# Fitting a minibinder to a helical face of a Solanaceae integrase

How does a small protein grip a surface that is oily in the middle and charged at the rim? That was the problem posed by this site on an integrase from Solanaceae, whose sequence here may represent a single domain. Its helices displayed aromatic and aliphatic side chains, bordered by lysines, an arginine and other polar groups. A binder had to cover the first kind without stranding the second away from water.

The target sequence: MAAPPIFQEGASLTRPPFFNGKYYGWWKNRMMDFIIAENYDLWNVVMDGPIIPTKLGADGTVLPKGRLELTPENKIALQNNAKAKNILICGLGPDEYNRISSCSTAKEIWDTLQTAHEGMSQMKKCKIDYLNRKYELFRMKDGETIQEMHSRFTSIIDEMDSLGE

The starting minibinder, 91 residues long: MKKEAYEKELSKFAKVMQSAAKENPGDEDFNEAYAKLQAEFEEVQKVLGSPNAKENVFVFLYKAYIKMSLFLSKKQKRQILDIIQAVLNVN

Structure prediction before any mutation:
Amino acid sequence: MAAPPIFQEGASLTRPPFFNGKYYGWWKNRMMDFIIAENYDLWNVVMDGPIIPTKLGADGTVLPKGRLELTPENKIALQNNAKAKNILICGLGPDEYNRISSCSTAKEIWDTLQTAHEGMSQMKKCKIDYLNRKYELFRMKDGETIQEMHSRFTSIIDEMDSLGE
Amino acid sequence: MKKEAYEKELSKFAKVMQSAAKENPGDEDFNEAYAKLQAEFEEVQKVLGSPNAKENVFVFLYKAYIKMSLFLSKKQKRQILDIIQAVLNVN
């Protein structure tokens, strides 16, 4: 099993792993390890989302705290989301950054990349499995001529083309 | 005669696959498919002198197209279809 071509000699622990849209599984695992190694609380924010400081309004409704109402503990929690966001953003090439540019939390960034790339990876795997099945089952049938076999092949090509391959 | 024609077309096929390999560097799914196809390529080479050579070459090329299509460019797909047509024309 060959390593991805963009993998550098000894990934630096001081720089986030870079992701340009290729090798998502490798990048995801390396980024997770990088964030955990930096601070496990950052990883908790990536997985669970930020703690939003809140207060009770006069009518009992839950409202976000204003900037001047934040406790030191509230500020640390908001800092953790900001740190996690920066780590993730620093690891993204331009196309991936554009994909997540509307995200406001580290969790949104992580989940958006996961949905885009695990869904695409899963679709690729399903297509590969479908094509492998067709490959394994394709044989010249008893009494079939080359022209009949070619007609079946042409039908398979047409099906593949209509599905966008 | 006929054997040489099949060898020529299979050589063209091999070149298309080498081009596809350059365009899919480090792709584990490509590498797995390519390895299995290489084994089949070696088997079809053994029967190019047989009465059933044409059928075996077609089965190989059709299966190769189906298996590798996800990894091939439109140009590479056209090249393989042209190879298939050339094999059809071998008398």

Every structure and every verdict on binding here came from computation, and none from experiment.

In the starting model, the binder's third helix lay across target residues Tyr135, Phe138, Met149 and Phe153, with its second and fourth helices adding contacts alongside. Each round made one swap in the parent sequence, meaning the best design up to that point, and was judged against that parent.

## 1. L88K

The first round replaced Leu88, on the binder's fourth helix, with lysine. The leucine had only grazed the target's Ile146.

Predicted affinity was higher, and the variant became the parent sequence. Lys88 formed a hydrogen bond to target Gln147, while binder Ile66 picked up a contact with target Tyr135. A flexible side chain with a polar tip probably suited this edge of the site better than a hydrophobic one with little to cover.

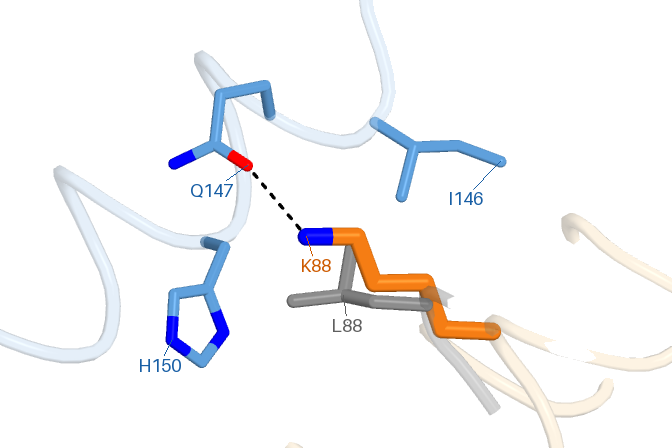
The L88K swap beside target Ile146, Gln147 and His150, with the old side chain in gray, the new one in orange and target residues in blue. These views use one predicted model apiece and draw its polar contacts as dashes; the text goes by what most predictions agree on, which may be fewer bonds.

## 2. V59D

On the binder's third helix, Val59 rested against the target's Met149. This swap put aspartate in its place.

Computed binding went down, so valine stayed. Asp59 still touched Met149, and binder Leu70 even gained a contact with target Lys124. The likely cost was drawing a carboxylate partly out of water to sit against a nonpolar neighbor.

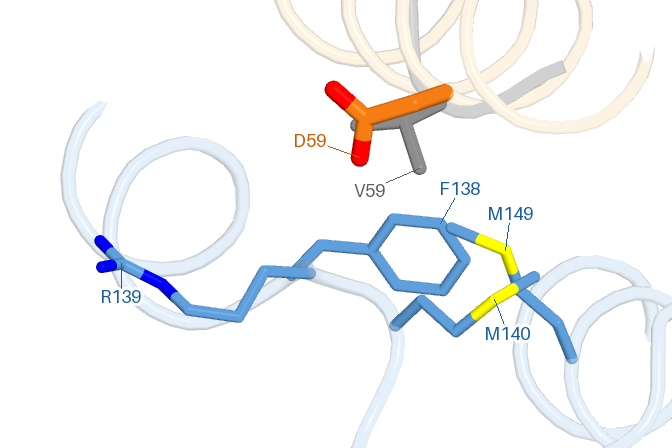
The V59D swap with target Phe138, Arg139, Met140 and Met149.

## 3. I66V

Further along that helix, binder Ile66 nestled among target Lys134, Tyr135, Phe138, Phe153 and Ile156. Changing it to valine removed a single carbon.

This variant was predicted to bind far more weakly and was set aside. No reliable model of the complex emerged, so the valine's contacts could not be read. The parent's structure suggested that isoleucine filled a central hydrophobic pocket where even a small gap was costly.

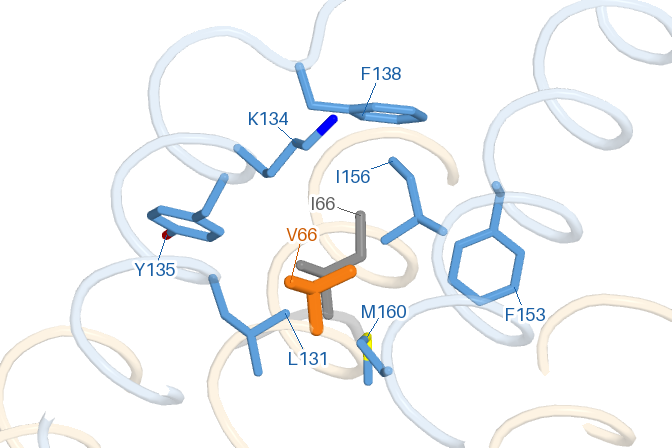
The I66V swap amid target residues including Lys134, Tyr135, Phe138, Phe153 and Ile156.

## 4. N24R

Next, arginine replaced Asn24, a binder loop residue in faint contact with the target's Tyr23.

The swap was computed to be unfavorable, and the parent sequence kept its asparagine. Arg24 brought a positive charge into the vicinity of target Lys124, making repulsion a plausible explanation. In the starting design, the binder had met that lysine with the opposite charge, through Asp27 and Asp29.

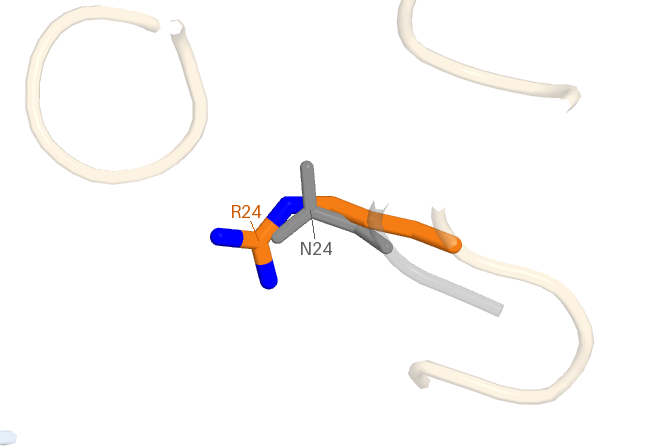
The N24R swap, with no target residue near enough to be drawn.

## 5. P25F

The neighboring binder residue, Pro25, leaned on target Tyr23. This round exchanged it for phenylalanine.

Predicted binding was essentially unchanged, and proline was retained. Phe25 made a backbone hydrogen bond to Tyr23, as proline itself had in the starting model. The aromatic ring apparently found nothing useful to add.

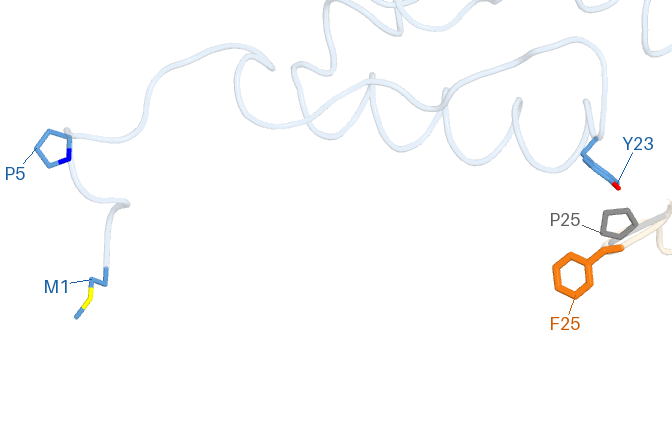
The P25F swap with target Met1, Pro5 and Tyr23.

## 6. K63R

Back on the third helix, binder Lys63 lay against the rings of target Tyr135 and Phe138. Arginine preserved its charge while changing the shape of its tip.

Predicted binding was stronger, and Arg63 joined Lys88 in the parent sequence. It kept both ring contacts and added hydrogen bonds to the backbone of Tyr135 and Phe138, as well as to the Tyr135 side chain. The flat guanidinium group can donate hydrogen bonds in several directions, which seemingly outweighed its closeness to the target's positive Arg139.

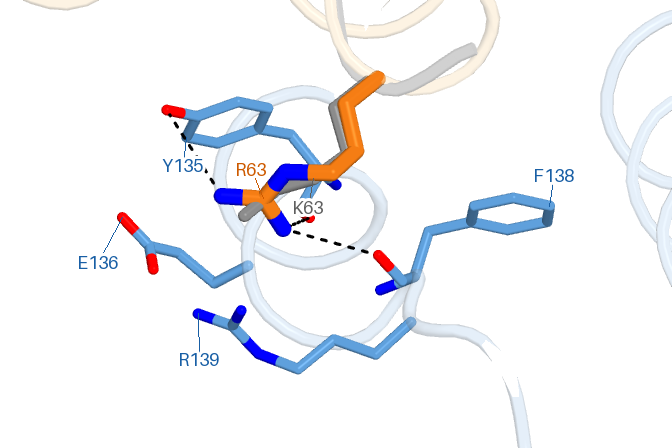
The K63R swap with target Tyr135, Glu136, Phe138 and Arg139.

## 7. R63S

Serine then replaced that same binder arginine, putting a small hydroxyl group where a long side chain had packed against and hydrogen-bonded to target Tyr135 and Phe138.

Computed binding went down sharply, and arginine stayed. Ser63 made no lasting contact with the target. Binder Glu40 also lost its hold on Tyr135, and binder Asp29 its salt bridge to target Lys124, losses that new packing elsewhere did not offset. Serine was presumably too short to reach across.

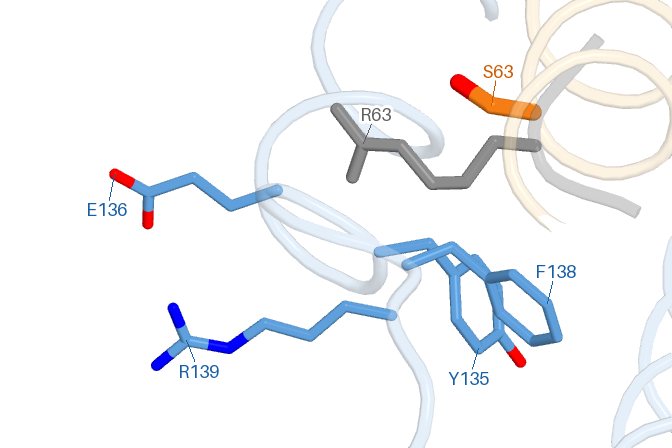
The R63S swap with target Tyr135, Glu136, Phe138 and Arg139.

## 8. D29F

Asp29, on the binder's second helix, formed salt bridges with target Lys124 and Lys125 and touched Ile128. Here it became phenylalanine.

Predicted affinity held about level, leaving the parent sequence as it was. Phe29 packed against those same target residues. Because lysine carries a hydrocarbon stem beneath its charge, nonpolar contact may have roughly repaid the missing salt bridges.

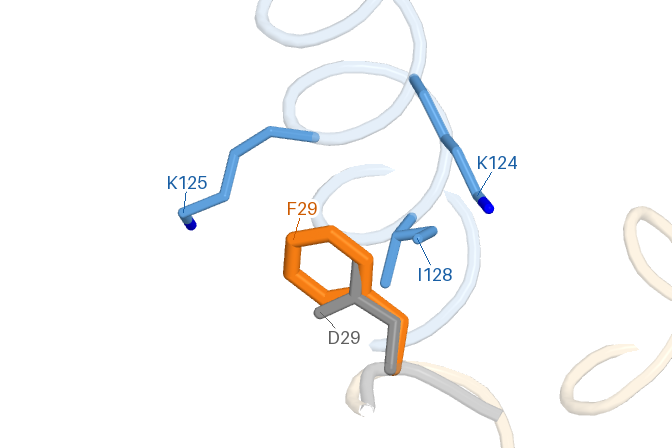
The D29F swap with target Lys124, Lys125 and Ile128.

## 9. R63P

This round returned to binder Arg63, the partner of target Tyr135 and Phe138, and substituted proline.

Predicted affinity was far lower, and the swap was dropped. Pro63 still touched both aromatic residues but made none of arginine's hydrogen bonds. Lysine had lacked those too, at a smaller cost, so proline's short reach and tendency to disrupt helices probably added to the penalty.

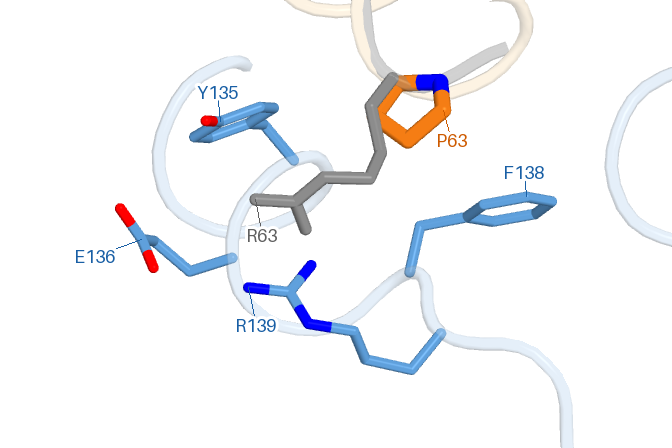
The R63P swap with target Tyr135, Glu136, Phe138 and Arg139.

## 10. P25M

In the binder's loop, methionine took the place of Pro25, which only brushed target Tyr23 in the current parent.

Computed binding hardly moved, and methionine was not carried forward. Met25 made a backbone hydrogen bond to Tyr23, just as phenylalanine had, suggesting that the side chain mattered little. The distant bond from binder Lys88 to target Gln147 also reappeared, apparently coming and going between models.

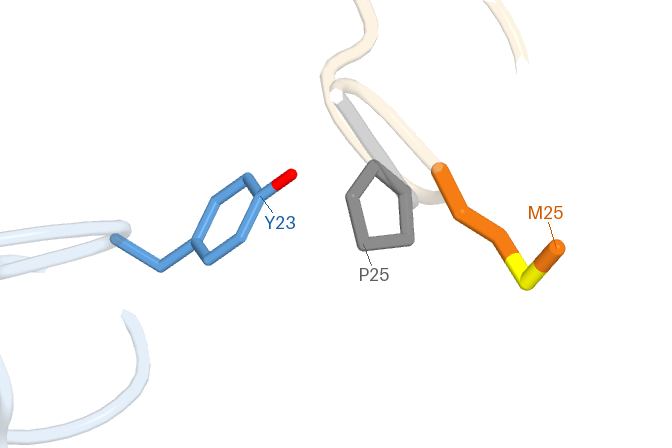
The P25M swap beside target Tyr23.

## 11. L81F

Leu81, on the binder's fourth helix, sat against the target's Phe153. The swap made it a phenylalanine as well.

The variant was predicted to bind about as tightly as its parent, so leucine remained. Phe81 met the same partner and gained no others. Either hydrophobic side chain seemed adequate, with no evident bonus for pairing two rings.

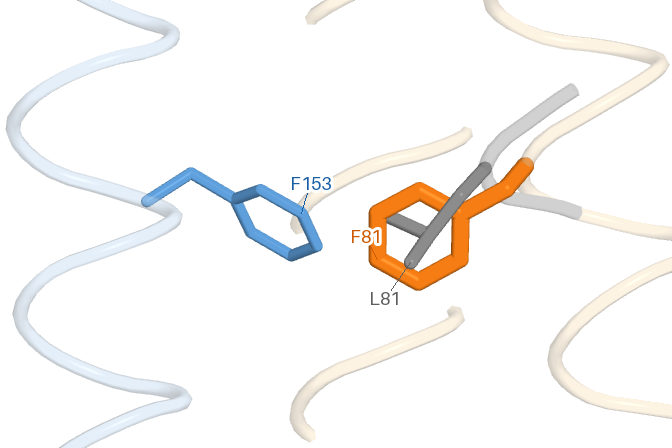
The L81F swap beside target Phe153.

## 12. R63V

Valine was next at binder position 63, offering a compact, nonpolar side chain where arginine had engaged target Tyr135 and Phe138.

Predicted binding was much weaker, and the parent sequence again kept arginine. The modelled complex was too uncertain to assign contacts. Taken with serine and proline, the result suggested that this position needed length, which lysine and arginine both supplied along with a positive charge.

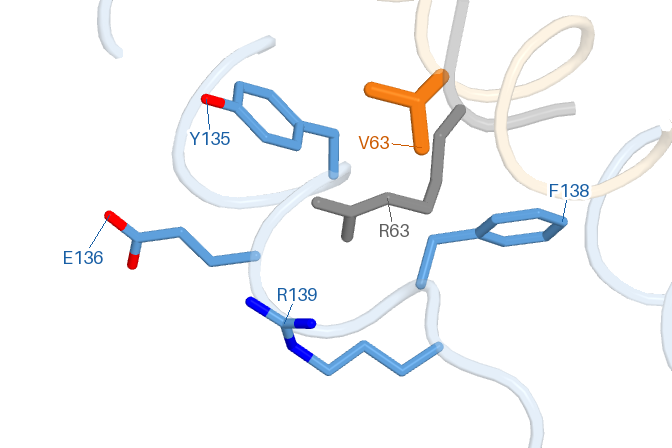
The R63V swap with target Tyr135, Glu136, Phe138 and Arg139.

## 13. Y62V

Next door on the third helix, binder Tyr62 touched target Phe138, Met149, His150 and Phe153, and hydrogen-bonded to His150. It too was exchanged for valine.

Computed binding went up, and Val62 entered the parent sequence. It retained only the contacts with Phe138 and Phe153, but binder Phe58 now reached Met149 and His150, and binder Lys36 formed a salt bridge with target Glu136. Removing the bulky ring may have let the surrounding surfaces settle together. A residue with many contacts was thus not necessarily the best fit.

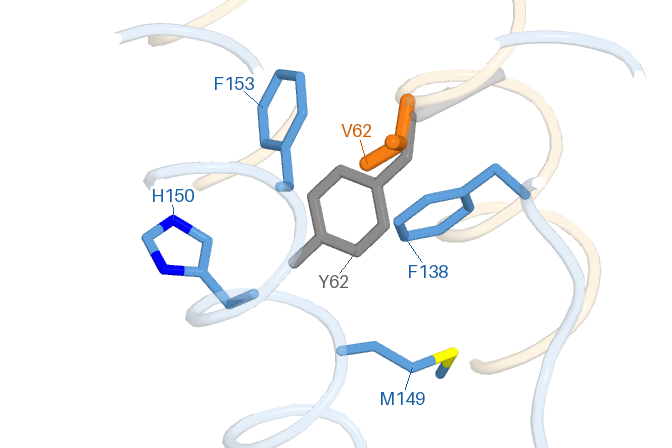
The Y62V swap with target Phe138, Met149, His150 and Phe153.

## 14. V59I

Binder Val59, still in contact with target Met149, was lengthened by one carbon to isoleucine.

The swap was computed to be roughly neutral and was not adopted. Ile59 lay against target Phe138, Arg139 and Met140 instead of Met149. One set of packing partners appeared to serve as well as another, provided the binder's side chain stayed nonpolar.

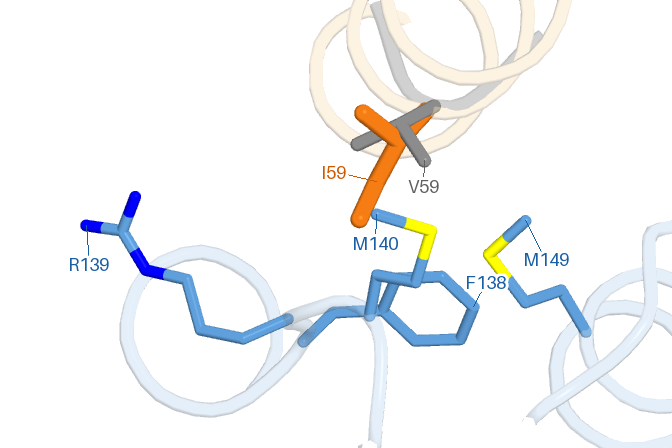
The V59I swap with target Phe138, Arg139, Met140 and Met149.

## 15. N31M

Asn31, on the binder's second helix, had no consistent partner on the target. This round changed it to methionine.

Predicted affinity stayed about the same, and so the asparagine was kept. Met31 found no steady partner either, which probably explained why trading a polar group for a greasy one made so little difference.

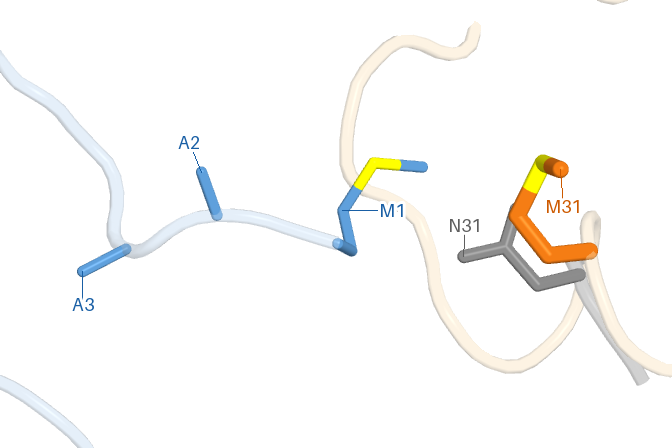
The N31M swap with target Met1, Ala2 and Ala3.

## 16. K67R

Lys67, on the binder's third helix, hydrogen-bonded to target Asn132 and lay along Tyr135. Arginine replaced it, preserving the charge.

The variant was predicted to bind more weakly, so lysine stayed. Arg67 still touched Tyr135 and now hydrogen-bonded to it instead of Asn132. Meanwhile, binder Lys36 lost its salt bridge to target Glu136, and binder Arg63 its packing against target Phe138. The larger tip may have unsettled its neighbors, so the substitution favored at position 63 did not transfer one helical turn away.

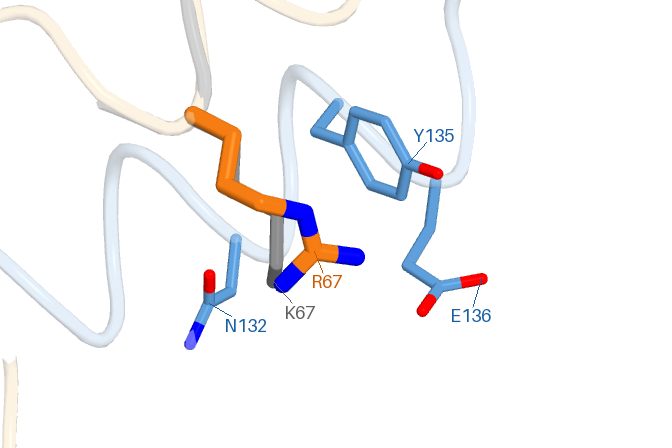
The K67R swap with target Asn132, Tyr135 and Glu136.

## What this target wanted from a binder

The best design of the series combined L88K, K63R and Y62V. Its complex was modelled with confidence, and it was predicted to bind far more tightly than the starting design.

Its sequence: MKKEAYEKELSKFAKVMQSAAKENPGDEDFNEAYAKLQAEFEEVQKVLGSPNAKENVFVFLVRAYIKMSLFLSKKQKRQILDIIQAVKNVN

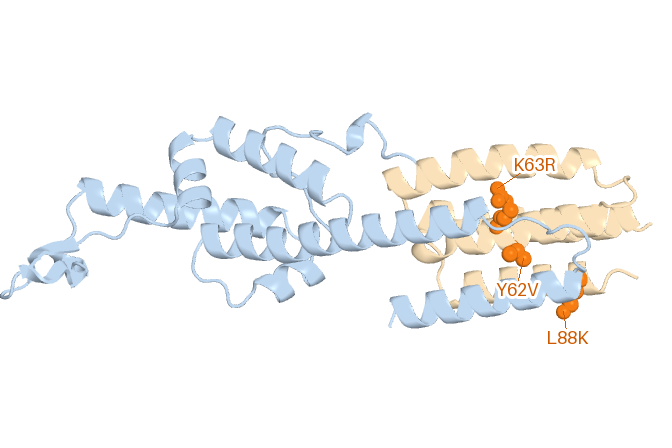
The whole final complex, with the target in pale blue, the binder in pale orange and side chains that differ from the start as orange spheres.

The predictions favored a closely fitted hydrophobic stripe on the binder's third helix, facing target Phe138, Met149 and Phe153. That meant isoleucine at binder position 66, valine rather than tyrosine at 62, and valine or isoleucine at 59, with Phe58 covering the adjoining surface. On the fourth helix, leucine and phenylalanine served equally at 81.

Around that core, they favored long side chains with well-placed hydrogen bond donors: Arg63 for target Tyr135 and Phe138, Lys67 for target Asn132, and Lys88 for target Gln147. Binder positions 25, 29 and 31 tolerated the swaps tried.

The predictions argued against a negative charge at binder position 59 and against arginine at 24 or 67. Above all, they argued against shortening the side chains at 63 and 66, where computed binding suffered most.